# Designing a minibinder against a DUF2249 protein

The starting design is a 79-residue helical minibinder that rests its third and fourth helices and its tail against the target, a DUF2249 domain-containing protein from Hyphomicrobiales. All structures and effects on binding described here are computed, not measured.

Target sequence: MTEAVTTERVLDVREIPPYQRHEIIPRLFDRLEPGQSMQIVVDHDPRPLRQFFASVHGEDCEWSYLEQGPDVWRVRLRRAA

Starting design: SLAELERAARRYLRRLKRDPSPALAREMVEEQRRLLPPEALALFDEAVARFDFEGSSPEELKGDGKRLKALADYFAQPQ

Co-folded model of the target and the binder:
């Protein structure tokens, strides 16, 4: 039996080209169980990625800014359902 | 172990940045796959299937290494 750990995984994509981030982040998100979350760390406001999740997952993905620049942006993606 | 995964990813990325080659990139994939937890393998294989090491420039190979390291770092964390 595996218990959920209180810490969530963090994916730092600052060295990954923006084009590639749109492939990897959704695949990791799709592996989350309801109630689980992940963080991403980026070098700018990831507005296109935010729009992607809003369009594809809607209310199933809760998007929360944890850090809003100017140099480091951190976002929590939580799988609601 | 998770510590071995993190060290291997770091070591291979350094090597790729110094001397990028398809053979070294494939070696990195094989070693990371060996060290990944079983629940990560399907996702890892899907991500790696999109790489074309032989058709990649040296800069593209370094980028592939960075993506492989980011995945390793992610899965090395407890869930």
């Amino acid at each position: 039996m595996t218990e959920a750990v209180t810490t969530e995984r963090v994916l730092d994509v600052r060295e990954i080209p923006p084009y590639q981030r749109h492939e990897i982040i959704p695949r990791l998100f799709d592996r989350l169980e309801p109630g689980q979350s992940m963080q991403i760390v980026v070098d700018h406001d990831p507005r296109p990625l935010r729009q992607f999740f809003a369009s594809v997952h809607g209310e199933d993905c809760e998007w929360s800014y944890l850090e809003q620049g100017p140099d480091v942006w951190r976002v929590r993606l939580r799988r609601a359902a | 172990s998770l510590a071995e995964l993190e060290r291997a990813a770091r070591r291979y990325l350094r090597r790729l940045k110094r001397d990028p080659s398809p053979a070294l990139a494939r070696e990195m994939v094989e070693e990371q796959r060996r060290l990944l937890p079983p629940e990560a393998l399907a996702l890892f294989d899907e991500a790696v299937a999109r790489f074309d090491f032989e058709g990649s420039s040296p800069e593209e190979l370094k980028g592939d290494g960075k993506r492989l390291k980011a995945l390793a770092d992610y899965f090395a964390q407890p869930q």

On binder helix 3, L43 lies against target R27, L28 and R31, while E46 and R50 form salt bridges with target R27 and E23, respectively. On helix 4, K66 meets target E15, R67 meets I16 and Q20, and F75 meets L28. Binder Y74 touches target R9, V10, L11, L28 and M38 and makes a backbone hydrogen bond to R9. In the tail, Q77 hydrogen-bonds along target R9 and V10, and Q79 rests on R9.

Each step changes the current lead, the best design so far, and is compared with it.

## 1. Position 70

What happens when A is swapped to Y at position 70, in helix 4?

Prediction: The swap is strongly disfavored by the calculation. Alanine only grazes target L11, D12 and I16, and with tyrosine the model cannot place the binder confidently. The space probably cannot hold a large ring. The starting design remains the current lead.

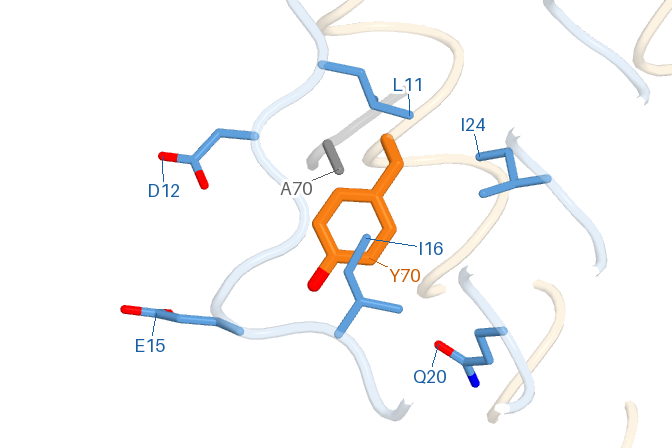
A to Y at position 70 near target L11, D12 and I16, with the old side chain gray, the new one orange and target residues blue. Each close-up shows one of several predicted models, with close polar atoms joined by dashes; the text counts only contacts that most of the models share.

## 2. Position 74

How does the design respond to Y to D at position 74, also in helix 4?

Prediction: It is predicted to bind far worse. Tyrosine covers a largely nonpolar patch that includes target V10, L11, L28 and M38, whereas the aspartate variant has no reliable pose. A short, charged side chain likely leaves this patch unfilled and is costly to bury. The swap is dropped.

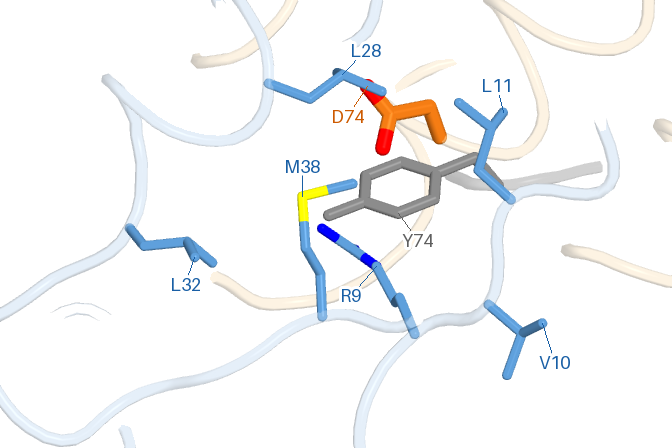
Y to D at position 74, laid onto the earlier design's pose, with target R9, V10, L11, L28 and M38.

## 3. Position 67

What comes of R to Y at position 67, in helix 4?

Prediction: This swap is predicted to be beneficial. Arginine lies against target I16 and Q20, while tyrosine keeps Q20 and trades I16 for I24. A broad, rigid ring may cover this part of the target helix better than a flexible, charged chain. The Y67 design becomes the current lead.

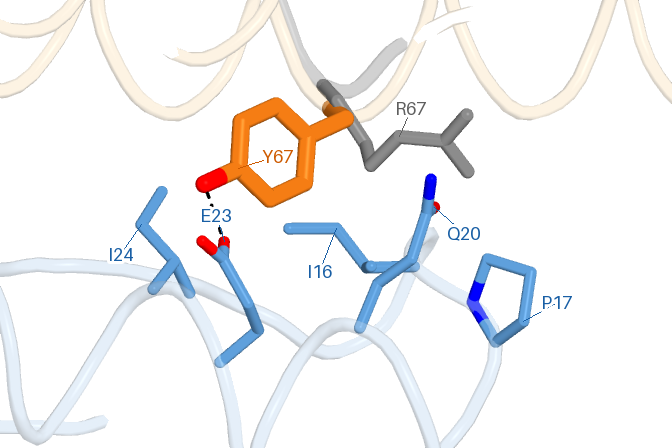
R to Y at position 67, with target I16, Q20 and I24.

## 4. Position 77

How does Q to W at position 77, in the tail, fare?

Prediction: The calculation disfavors it. Tryptophan still touches target R9 and V10, but glutamine's hydrogen bonds to both are gone, and binder Q79 loses contact with R9. Bulk apparently cannot replace hydrogen bonding along this strand, so Q77 stays.

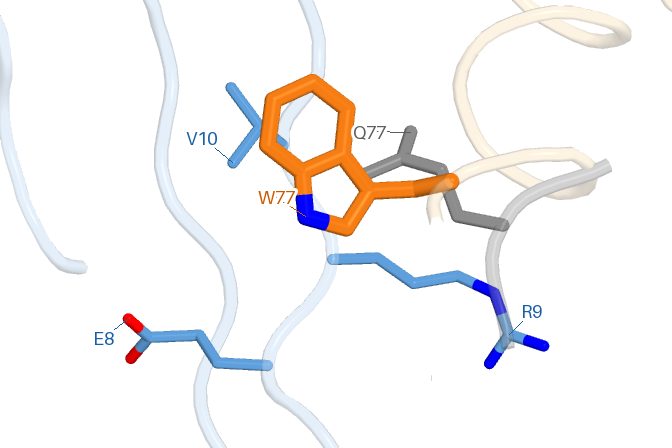
Q to W at position 77, with target E8, R9 and V10.

## 5. Position 77

What about Q to N at position 77?

Prediction: The variant is predicted to bind worse. Asparagine has glutamine's amide on a chain one carbon shorter, and it makes no lasting contact with the target. Binder E39 also loses the salt bridge to target R9 that it has in the current lead, and Q79 leaves R9. Reach seems to matter here, and glutamine is kept.

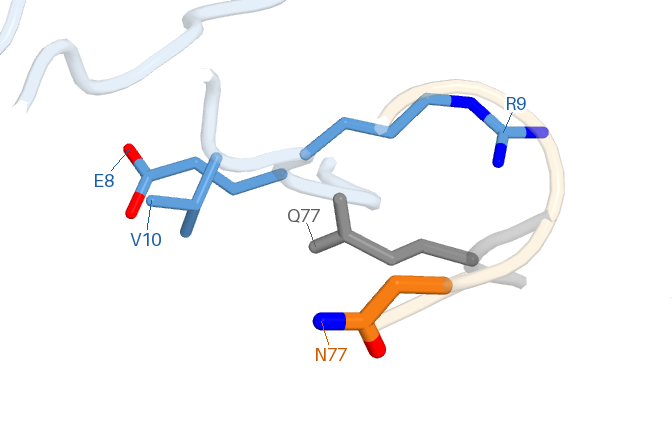
Q to N at position 77, with target E8, R9 and V10.

## 6. Position 74

What is the effect of Y to H at position 74?

Prediction: The effect is predicted to be strongly deleterious. Histidine keeps the backbone hydrogen bond to target R9 and still touches R9 and L28, but loses V10, L11 and M38. Its smaller, more polar ring probably covers too little of the patch. The current lead is unchanged.

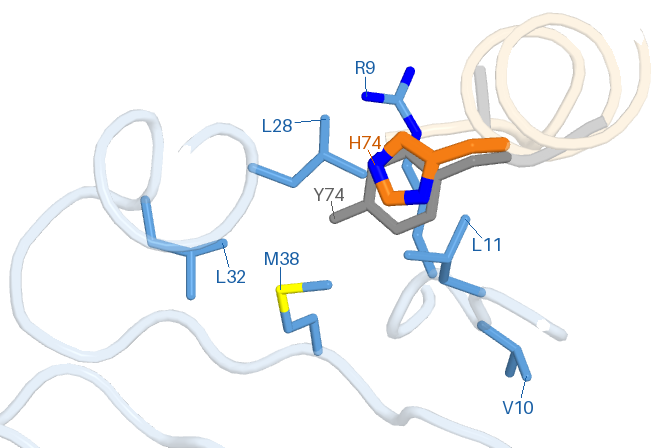
Y to H at position 74, with target R9, V10, L11, L28 and M38.

## 7. Position 70

Where does A to V at position 70 take the design?

Prediction: Valine is favored by the calculation. In the current lead, alanine rests on target I16, whereas valine sits against L11. Taken with step 1, this suggests a small nonpolar space with room for two extra methyl groups but not for a tyrosine ring. V70 is carried forward.

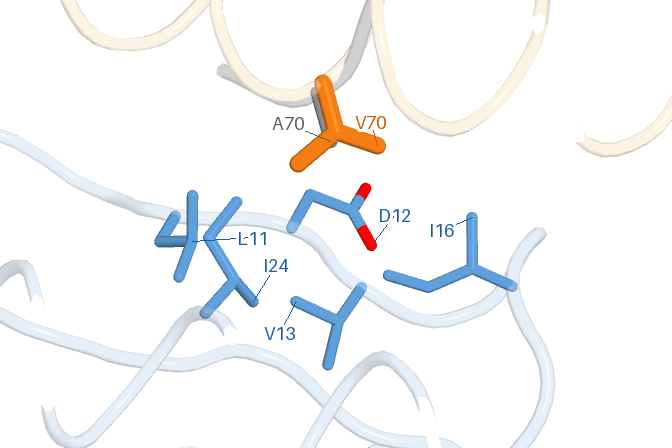
A to V at position 70, with target L11, I16 and I24.

## 8. Positions 50 and 77

What follows from R to E at position 50, in helix 3, together with Q to E at position 77?

Prediction: The pair is predicted to bind much worse. Binder E50 gives up arginine's salt bridge to target E23 and lies against R27 instead. E77 keeps only the backbone hydrogen bond to target R9, perhaps because a carboxylate cannot donate the bond that glutamine makes to V10. New contacts from binder G63 to target Q20 and from Y67 to E23 do not compensate. Either swap or both could be responsible, and neither is kept.

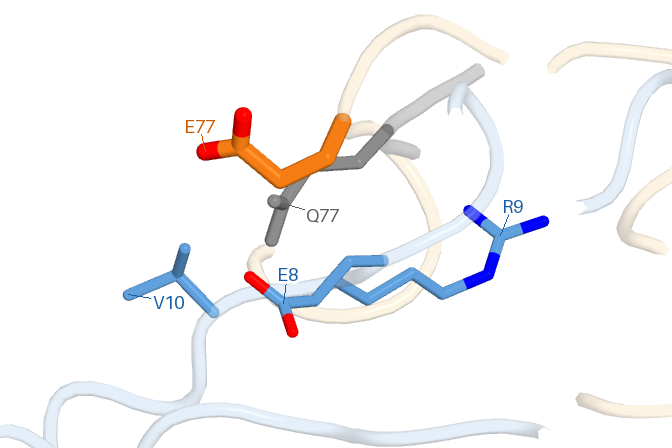
Q to E at position 77, with target E8, R9 and V10.

## 9. Positions 46 and 75

How do E to Q at position 46, in helix 3, and F to W at position 75, in helix 4, fare together?

Prediction: The combination is predicted to be about neutral. Without its charge, position 46 loses the salt bridge to target R27 and only brushes it. Tryptophan lies against target R9 and L28, as phenylalanine does. Binder Y67 gains contact with target I16, while L43 loses R31. Both swaps may be tolerated, or their effects may cancel. The current lead stands.

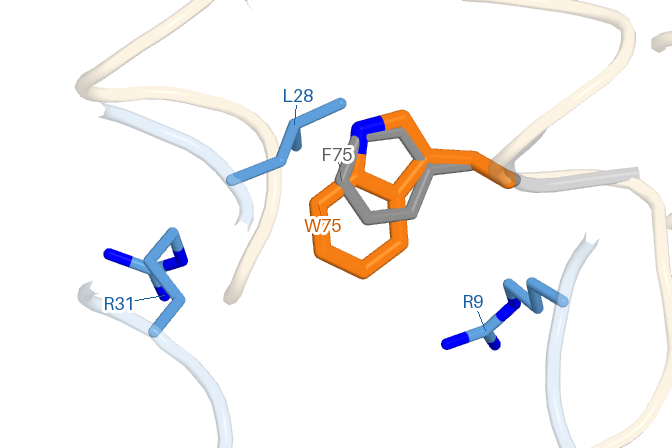
F to W at position 75, with target R9, L28 and R31.

## 10. Position 67

What does Y to T at position 67 do?

Prediction: Threonine is disfavored by the calculation. It still touches target Q20 and I24, and both it and binder D64 gain hydrogen bonds to Q20. Farther away, binder E39 and F75 lose their contacts with target R9. The added polar bonds seem to be worth less than the ring's broad surface, and Y67 stays.

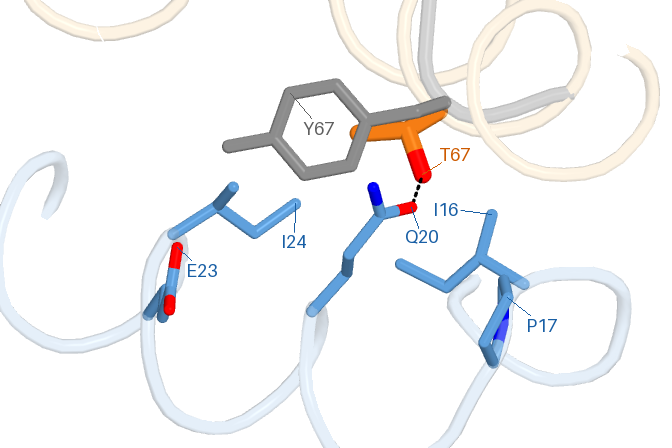
Y to T at position 67, with target Q20 and I24.

## 11. Positions 8 and 75

What results from A to M at position 8, in helix 1, combined with F to Y at position 75?

Prediction: This design is predicted to bind better. Neither residue at position 8 holds a contact with the target, and tyrosine meets target R9 and L28 just as phenylalanine does. The contacts do not explain the gain, and neither swap can be credited alone. Both enter the current lead.

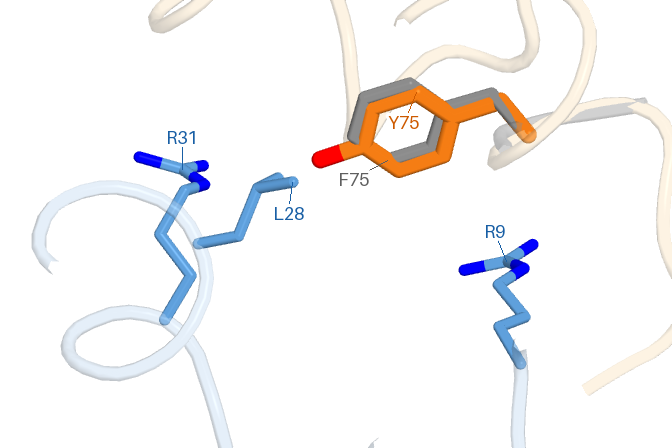
F to Y at position 75, with target R9, L28 and R31.

## 12. Position 42

How does the calculation treat A to M at position 42, in helix 3?

Prediction: It finds essentially no change. Methionine, like alanine, only skims target R31, so the longer chain seems to find little to grip. Binder P78 loses a backbone hydrogen bond to target T7. The swap is not adopted.

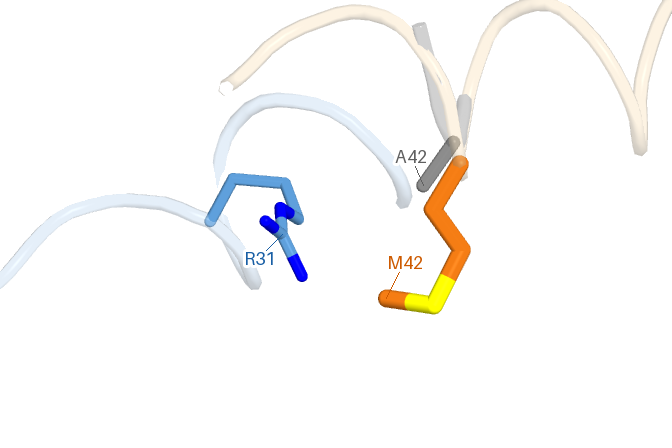
A to M at position 42, with target R31.

## 13. Position 74

What happens with Y to F at position 74?

Prediction: The swap is predicted to be neutral. Phenylalanine keeps the backbone hydrogen bond to target R9 and the same contacts with R9, V10, L11, L28 and M38. This suggests that the six-membered ring does the work and the hydroxyl adds little. The current lead retains Y74.

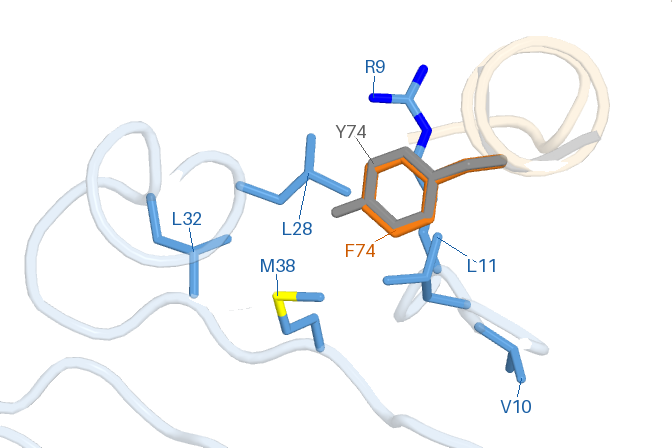
Y to F at position 74, with target R9, V10, L11, L28 and M38.

## 14. Position 79

What is the outcome of Q to N at position 79, the binder's last residue?

Prediction: Predicted binding is about the same. Asparagine still rests on target R9 but lacks the backbone hydrogen bond to T7, which appears dispensable. Q79 remains.

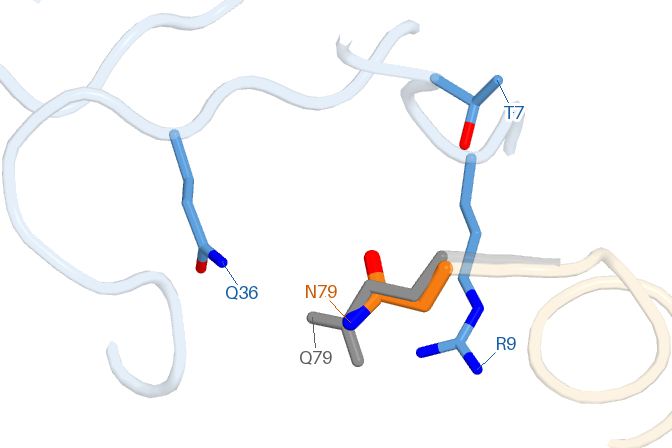
Q to N at position 79, with target T7, R9 and Q36.

## 15. Position 74

How does Y to D at position 74 fare in the current lead, which now carries M8, Y67, V70 and Y75?

Prediction: It is strongly disfavored by the calculation, as in step 2. The ring's contacts across the target's nonpolar patch give way to an uncertain pose. The swaps adopted since then apparently cannot make up for that loss, and tyrosine is kept.

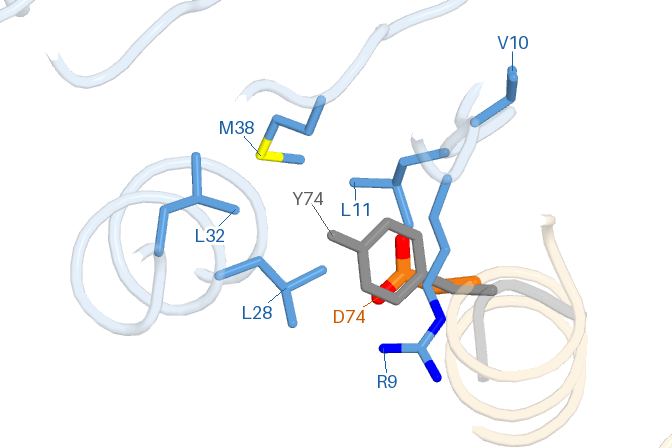
Y to D at position 74, laid onto the earlier design's pose, with target R9, V10, L11, L28 and M38.

## 16. Positions 50 and 67

What comes of pairing R to D at position 50 with Y to S at position 67?

Prediction: Together they are predicted to be deleterious. Aspartate trades the salt bridge to target E23 for one to R27, removing a close approach of like charges. Serine and binder D64 hydrogen-bond to target Q20, but positions 67 and 71 both lose contact with I24. Losing the ring is a plausible cause, given step 10, though the two swaps cannot be separated. Neither is kept.

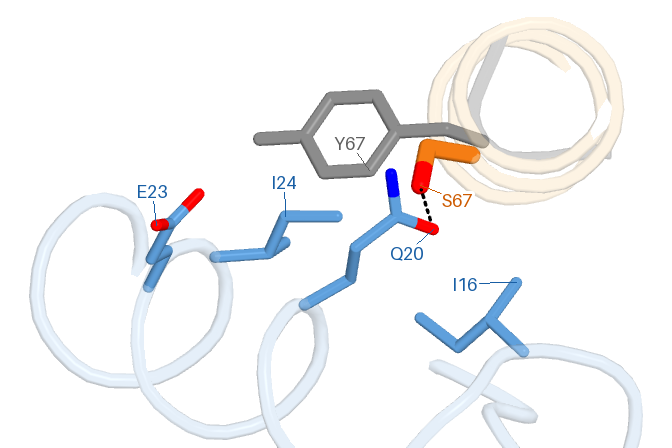
Y to S at position 67, with target Q20 and I24.

## The final design

The best design overall comes from step 11 and carries A to M at position 8, R to Y at position 67, A to V at position 70 and F to Y at position 75. It is predicted to bind far better than the start, with a confidently modelled interface.

Final design: SLAELERMARRYLRRLKRDPSPALAREMVEEQRRLLPPEALALFDEAVARFDFEGSSPEELKGDGKYLKVLADYYAQPQ

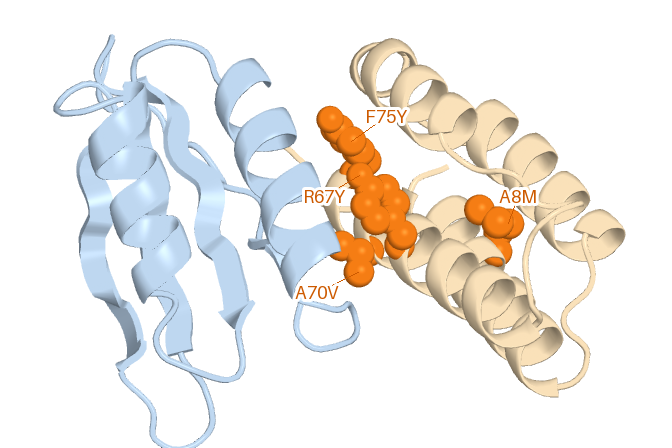
The whole final complex, with the target pale blue, the binder pale orange and the side chains that differ from the start as orange spheres.

## What this target wants

The predictions favor a nonpolar face on binder helix 4, built around tyrosine or phenylalanine at position 74 over target V10, L11, L28 and M38. Beside it, they favor a compact valine at 70 against target L11 and I16, and tyrosine at 67 against Q20 and I24. Binder L71 also covers I24, and an aromatic ring at 75 meets target R9 and L28.

In the tail, the predictions favor glutamine at 77, which has the reach and the amide to hydrogen-bond along target R9 and V10. On helix 3, the final model has L43 against target R27, L28 and R31, with salt bridges from E39 to target R9 and from R50 to target E23, though none of these positions is tested alone. Positions 42 and 79 tolerate the swaps tried.

The calculation argues against aspartate or histidine at 74, a ring as large as tyrosine at 70, small polar residues at 67, and tryptophan or asparagine at 77. Acidic residues at 50 appear only in disfavored pairs, so their own effect remains uncertain.